Scientist: The target is a dinitrogenase iron-molybdenum cofactor biosynthesis domain-containing protein.

Target sequence: MKIACVVDEENVLAPLQFGSTIFLIDSETKQIEEYENPGFGSMHGGREMAMAAILSLKPDIFIVTPNSLCPGSYSMSLGNVKYAVMDEVNISDVIKNIDKIEKSAVSELEPIMYRE

Starting antibody Fv: VH: EVQLVESGGGLVQPGGSLRLSCAASGFKFIVHTMNWVRQAPGKGLEWVGEIKGEFQDYTTHYAESVKGRFTISRDDSKNSLYLQMNSLKTEDTAVYYCARLPSRYVIVPRRSGDDSPWGQGTTVTVSS VL: DIVMTQTPLSLSVTPGQPASISCKSSQSLLASDGKTLLNWVLQKPGQSPQRLIYEASNRYSGVPDRFSGSGSGTDFTLKISRVEAEDVGVYYCMQHLSPPTFGQGTKLEIK

Co-folded model of the target and the binder:
């Protein structure tokens, strides 16, 4: 499976508009792809820009942190990815928990996860 | 900006030990495979060894010429790479480079100029 | 270990003329994902090495378009369409299909 997430400068999972880096993690090949996040630091539409970039990578799973999604970015991604909800942990903790992340992924989120 | 800065080089007697350090900045060190490459005076580049990231279990590989004598380690919290050199020989005299070489396990799309950074090197001289 | 063999070991070129460097590997550098894991590196006099070409034929950002790489399997070529004074140095091919290994280097000089 391919798992996408956004991290900040300290390698901590971050909301879509506040992380500088998109990681695409392939659990089968043990490969990681690293991309600049075009939504980082944007005053307008940063979450949608980040989500568009993430979706272009065709991940199976997107890791969702608190306050990461808005209605727009959720609408873009719904039906195209599964979601794994996580706290803002270090990328090392994501790597250690890949199997758990894959098993916990869901097709839809509760509204609290994608409000303004 | 991407930087790799080596330190710890110096003069050492045969049979001695030395520890090199490499400080990394400007890229996601924690996910990357890191390498040591050396160059003896007037000679070509020789790969010394690698250490992979956590996703590849920090697996190490070494050139046969240094195997059993050199140990590569990393500290991801400090963005630092290390080379412990034991049982040094005169043949180990070289400039030692820290490098992020291209890797099968970490892919950086080609928009950036930092895809394969090298440091400036640190000189190790093994002499009586 | 995959052995990388470069020819020639030395080149002397008139400015403005083309240059060609050959690199052969002891086994195919084609990975299972279809990528050819061959790179070219330049070390200018008194400098640390710098990247030029990845995956046999792709220039890194900032590399002039007079540099081109080609080849597949075990046979690879670096070409410089018009050599300039700044191109002097030692060129290395490098593979990363297995633990990395370098060619012996090709020294490029201006006549």

Colleague: All structures and binding effects here come from computation, not measurement.

Scientist: Numbering sequentially along each chain, heavy (HC) and light (LC), what does asparagine in place of HC Arg111 do?

Colleague: This CDR-H3 arginine has no stable target contact. The mutant is inferior by the score. Asparagine has none either, so contacts don't explain the drop.

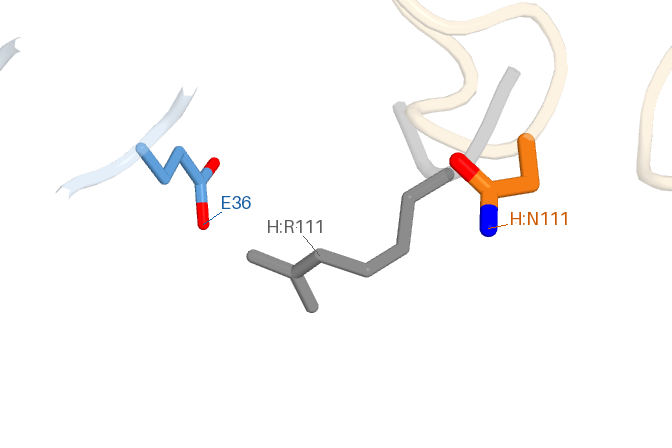
Asparagine (orange) in place of HC Arg111 (gray), with target Glu36 (blue). In every panel, a dashed line is a polar contact in that particular model; the text counts only contacts that most of the models share.

Scientist: What about threonine in place of HC Val31, with lysine in place of HC Val106?

Colleague: Val31 in CDR-H1 rests on target Phe23 and Ile32; Val106 in CDR-H3 grazes Ile32. The pair is far inferior by the score, with no reliable binding arrangement. Polar groups may suit this hydrophobic patch poorly.

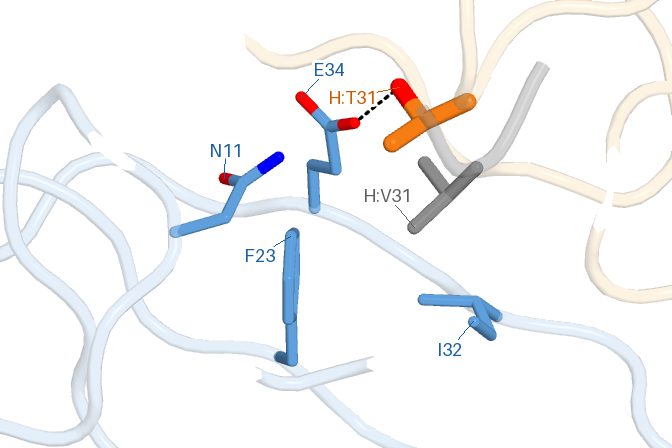
Threonine in place of HC Val31, with target Phe23 and Ile32.

Scientist: And glutamate in place of HC Lys28?

Colleague: This CDR-H1 lysine hydrogen-bonds to target Asn11 and the Asp8 backbone, and lies against Thr21, Phe23 and Glu34. By the score, glutamate is inferior. Its placement is uncertain, but the acidic neighbours plausibly repel it.

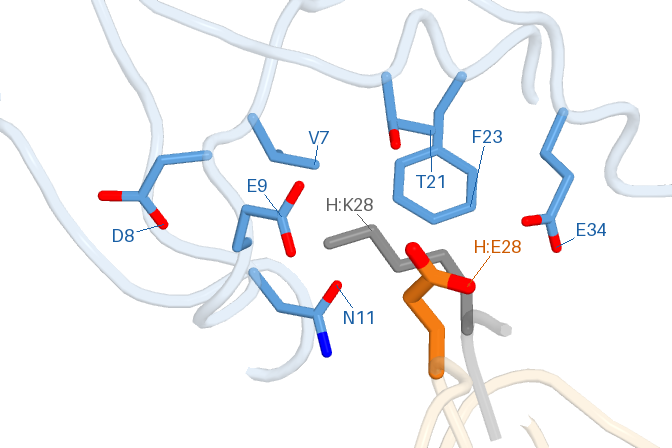
Glutamate in place of HC Lys28, with target Asp8, Asn11 and Glu34.

Scientist: How does glutamate fare in place of HC Ile30?

Colleague: Ile30, in CDR-H1, leans on Ile91 in a target helix. The mutant is far inferior by the score and cannot be placed confidently. Setting a charge against that nonpolar side chain is probably costly.

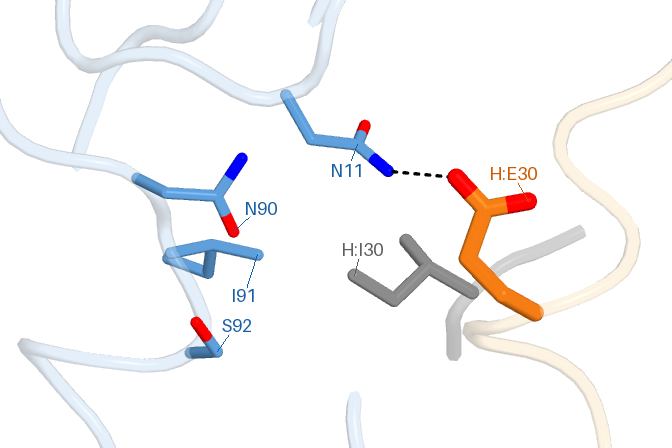
Glutamate in place of HC Ile30, with target Ile91.

Scientist: Lysine in place of HC His32, plus phenylalanine in place of LC Asp33?

Colleague: His32 in CDR-H1 hydrogen-bonds to target Glu34; Asp33 in CDR-L1 brushes target Gln31. The result is far inferior by the score. Without a dependable structure or separate mutants, the cause stays open.

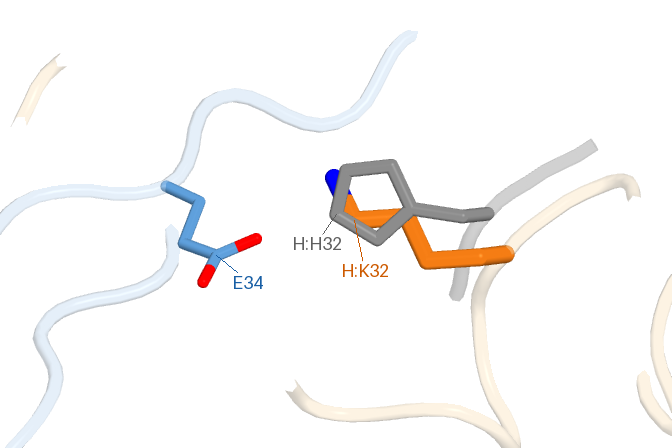
Lysine in place of HC His32, overlaid on the incumbent's pose, with target Glu34.

Scientist: What of valine in place of HC Ile30 and phenylalanine in place of HC Tyr105?

Colleague: Ile30 touches target Ile91. Tyr105, in CDR-H3, rests on target Lys30 and pairs backbones with Ile32. This mutant proves far inferior by the score, and its pose is unresolved. The lost methylene, the lost hydroxyl or both may matter.

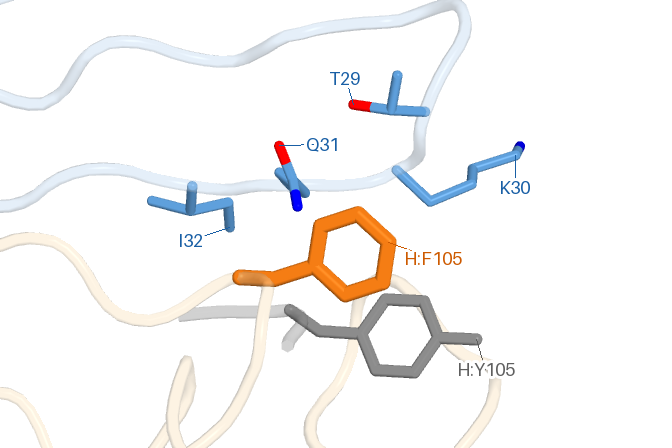
Phenylalanine in place of HC Tyr105, overlaid on the incumbent's pose, with target Lys30 and Ile32.

Scientist: And tyrosine in place of HC Pro109?

Colleague: The CDR-H3 proline sits against target Tyr35. Tyrosine is superior by the score, and this mutant replaces the starting design as the incumbent. Tyr109 contacts target Glu33 and Tyr35 and pairs backbones with Glu34, while HC Arg110 gains a salt bridge to target Glu34 and contact with Glu36. Unlike proline, tyrosine has a backbone NH, which probably helps extend the pairing along the target strand.

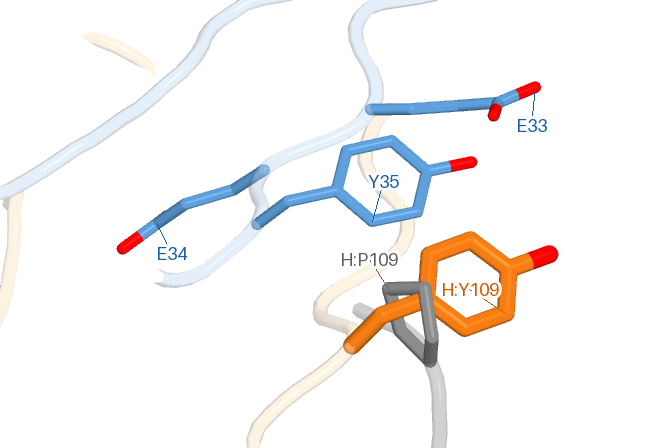
Tyrosine in place of HC Pro109, with target Glu33, Glu34 and Tyr35.

Scientist: What happens with lysine in place of HC Val108 and histidine in place of HC Arg110?

Colleague: Both CDR-H3 residues meet target Glu34, Val108 by packing and Arg110 by its salt bridge; Arg110 also touches Glu36. The mutant is inferior by the score. Neither replacement holds a lasting contact, which likely explains it.

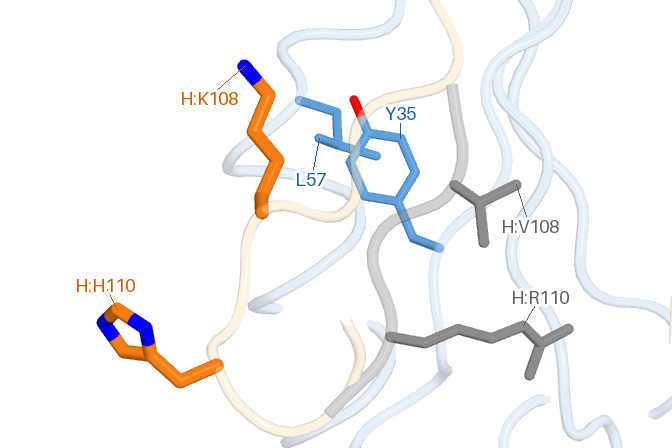
Lysine in place of HC Val108 and histidine in place of HC Arg110, the incumbent overlaid on the new pose, with target Tyr35 and Leu57.

Scientist: Aspartate in place of HC Gln56, with histidine in place of HC Tyr105?

Colleague: Gln56, in CDR-H2, hydrogen-bonds to the target's Lys30 backbone, and Tyr105 pairs with target Ile32. By the score, this is far inferior. Histidine keeps the pairing, but aspartate, perhaps too short, only skims Lys30. Also lost are the contacts of HC His32, Phe55 and Arg110 with target Glu34, Asp26 and Glu36 respectively, though HC Ile30 reaches target Ser92.

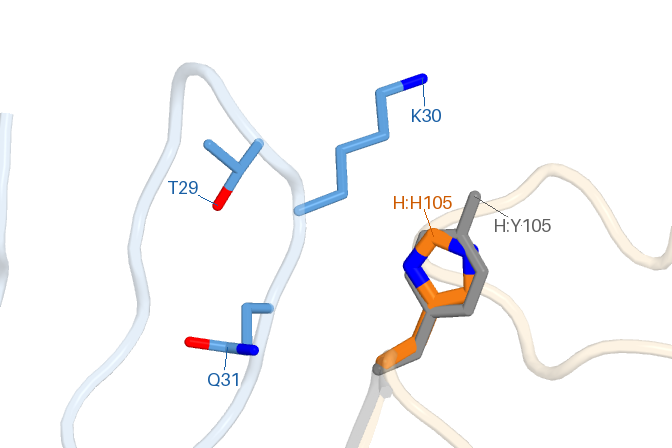
Histidine in place of HC Tyr105, with target Thr29, Lys30 and Gln31.

Scientist: How about histidine in place of HC Arg104 and valine in place of HC Ser112?

Colleague: In CDR-H3, the Arg104 backbone hydrogen-bonds to target Gln31, and Ser112 grazes target Glu36. The combination is far inferior by the score. Histidine retains the bond and valine has no persistent contact, so the contacts hardly account for such a fall.

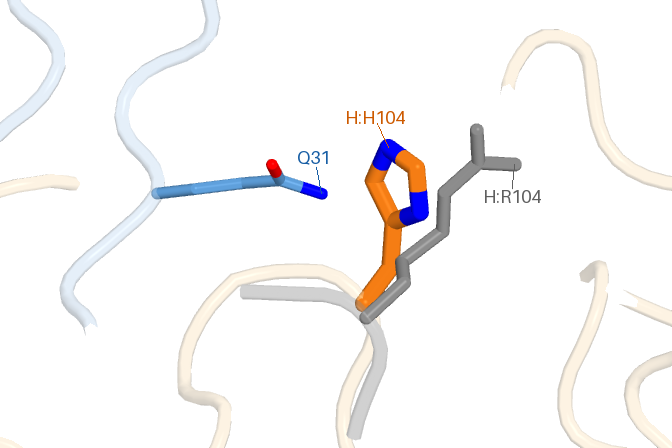
Histidine in place of HC Arg104, with target Gln31.

Scientist: And tyrosine in place of HC Val31?

Colleague: Valine sits on target Phe23 and Ile32. Tyrosine is far inferior by the score. No trustworthy pose emerges; the ring may be too large for the site.

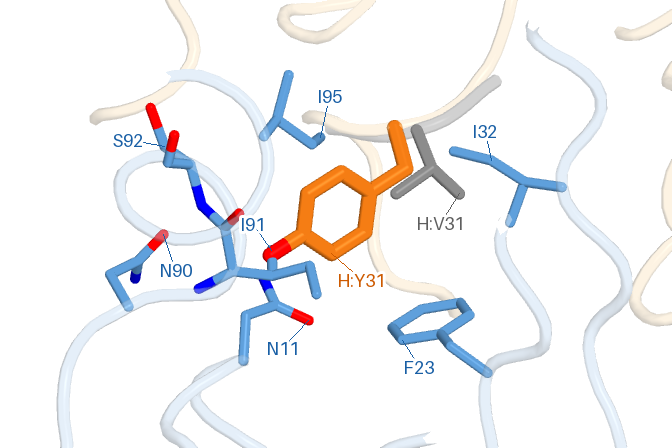
Tyrosine in place of HC Val31, overlaid on the incumbent's pose, with target Phe23, Ile32 and Ile91.

Scientist: Phenylalanine in place of HC Val31, with asparagine in place of HC Val108?

Colleague: Val31 touches target Phe23 and Ile32, and Val108 target Glu34. The mutant comes out far inferior by the score. Those contacts persist and phenylalanine adds target Ile91 and Ile95, but HC His32 loses its bond to target Glu34, and HC Glu54 its salt bridge to target Lys96. The ring may displace neighbouring loops, though asparagine could share the blame.

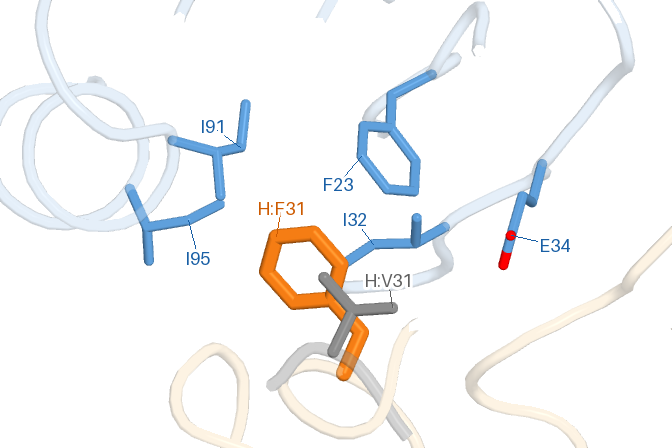
Phenylalanine in place of HC Val31, with target Phe23, Ile32, Ile91 and Ile95.

Scientist: What about isoleucine in place of HC Val31 and leucine in place of HC Phe55?

Colleague: Val31 meets target Phe23 and Ile32; Phe55, in CDR-H2, covers target Ile25, Asp26, Lys30, Ile32 and Ile95. Far superior by the score, this mutant becomes the incumbent. Of those contacts only Asp26 goes. HC Glu54 now presses on target Ser92 and HC Val106 on target Ile32, although HC His32 loses its bond to target Glu34. Medium aliphatic side chains may fit this patch more snugly, but neither mutation can be credited alone.

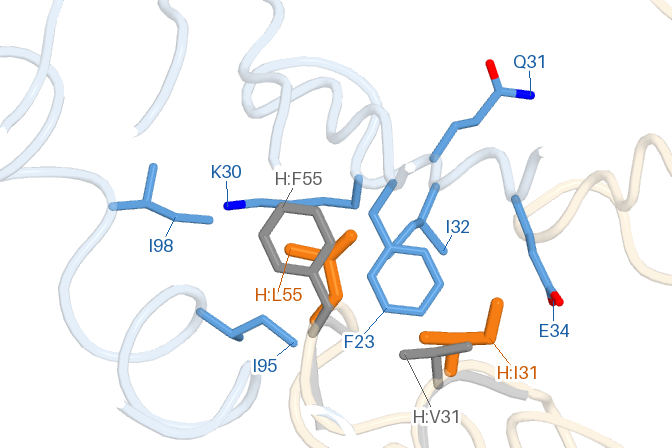
Isoleucine in place of HC Val31 and leucine in place of HC Phe55, with target Phe23, Ile32 and Ile95.

Scientist: Asparagine in place of HC Lys28, plus valine in place of HC Leu55?

Colleague: Lys28 spans target Asp8, Asn11, Thr21, Phe23 and Glu34; Leu55 contacts target Ile25, Lys30, Ile32 and Ile95. The pair is inferior by the score. Asparagine keeps only the Asn11 bond, valine misses Ile25, and HC Glu54 lets go of target Lys96. The shorter side chains probably lack reach.

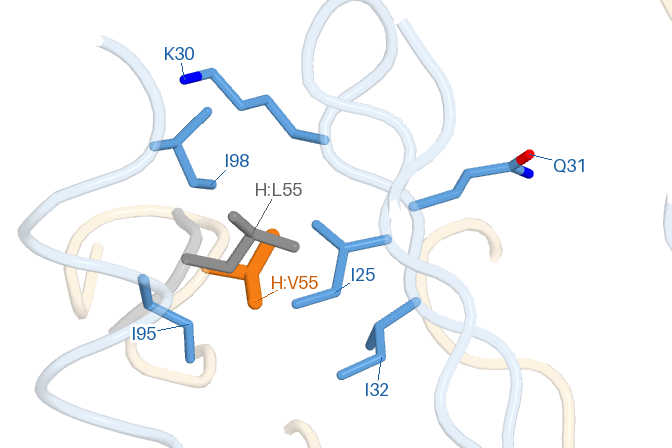
Valine in place of HC Leu55, with target Ile25, Ile32 and Ile95.

Scientist: What does tyrosine do in place of HC Ile107?

Colleague: This CDR-H3 residue pairs backbones with target Ile32 and Glu34 and lies against Glu33. The mutant is about level by the score, so the incumbent stays. Tyrosine makes the same contacts, suggesting that the backbone matters most here.

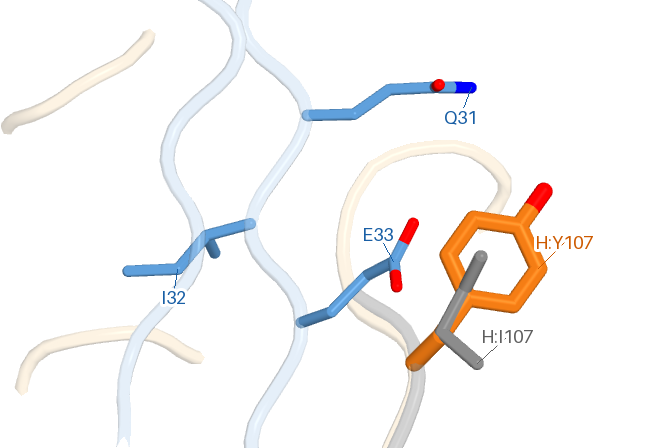
Tyrosine in place of HC Ile107, with target Ile32 and Glu33.

Scientist: And tryptophan in place of HC Leu55, with histidine in place of HC Val108?

Colleague: Leu55 nestles among target Ile25, Lys30, Ile32 and Ile95, while Val108 touches target Glu34. By the score, the mutant is far inferior. Tryptophan adds target Ser27, Ile98 and a hydrogen bond to the Lys30 backbone, and histidine bonds to Glu34. Yet HC Val106 loses its packing on target Ile32, and HC Arg110 its salt bridge to target Glu34. The added bulk may unsettle CDR-H3.

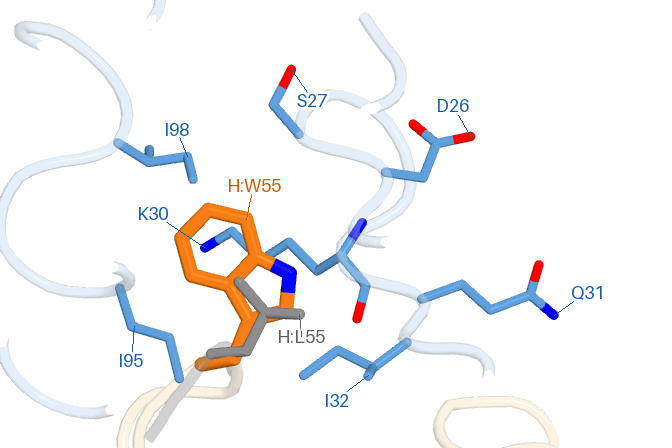
Tryptophan in place of HC Leu55, with target Ser27, Lys30, Ile95 and Ile98.

Scientist: Which design is best overall?

Colleague: The incumbent, carrying HC Ile31, Leu55 and Tyr109. It is far superior to the start by the score, with a confidently predicted interface.

Its sequence: VH: EVQLVESGGGLVQPGGSLRLSCAASGFKFIIHTMNWVRQAPGKGLEWVGEIKGELQDYTTHYAESVKGRFTISRDDSKNSLYLQMNSLKTEDTAVYYCARLPSRYVIVYRRSGDDSPWGQGTTVTVSS VL: DIVMTQTPLSLSVTPGQPASISCKSSQSLLASDGKTLLNWVLQKPGQSPQRLIYEASNRYSGVPDRFSGSGSGTDFTLKISRVEAEDVGVYYCMQHLSPPTFGQGTKLEIK

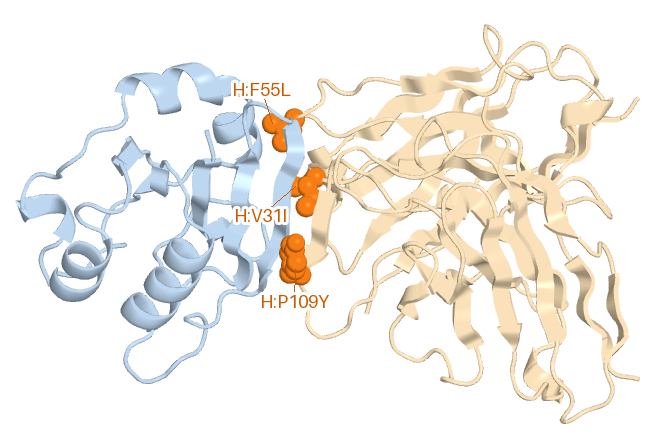
The final complex, with the target pale blue, the binder pale orange and the mutated side chains as orange spheres.

Scientist: So what does this target want from a binder?

Colleague: The predictions favor a CDR-H3 that pairs with the target strand at Ile32 and Glu34 through the backbones of HC Tyr105, Ile107 and Tyr109, with tyrosine also tolerated at 107. They favor medium aliphatic side chains, HC Ile30, Ile31 and Leu55, over the hydrophobic patch of target Phe23, Ile25, Ile32, Ile91 and Ile95. Around it they favor complementary charges: HC Lys28 and Arg110 near target Glu34, and HC Glu54 against target Lys96.

They disfavor glutamate at HC 28 or 30, proline at HC 109 and aromatic rings at HC 31. HC Gln56, Arg104, Tyr105 and Val108 look worth keeping, though that evidence comes from paired mutations. Extra contacts from bulky side chains are no guarantee of stronger predicted binding.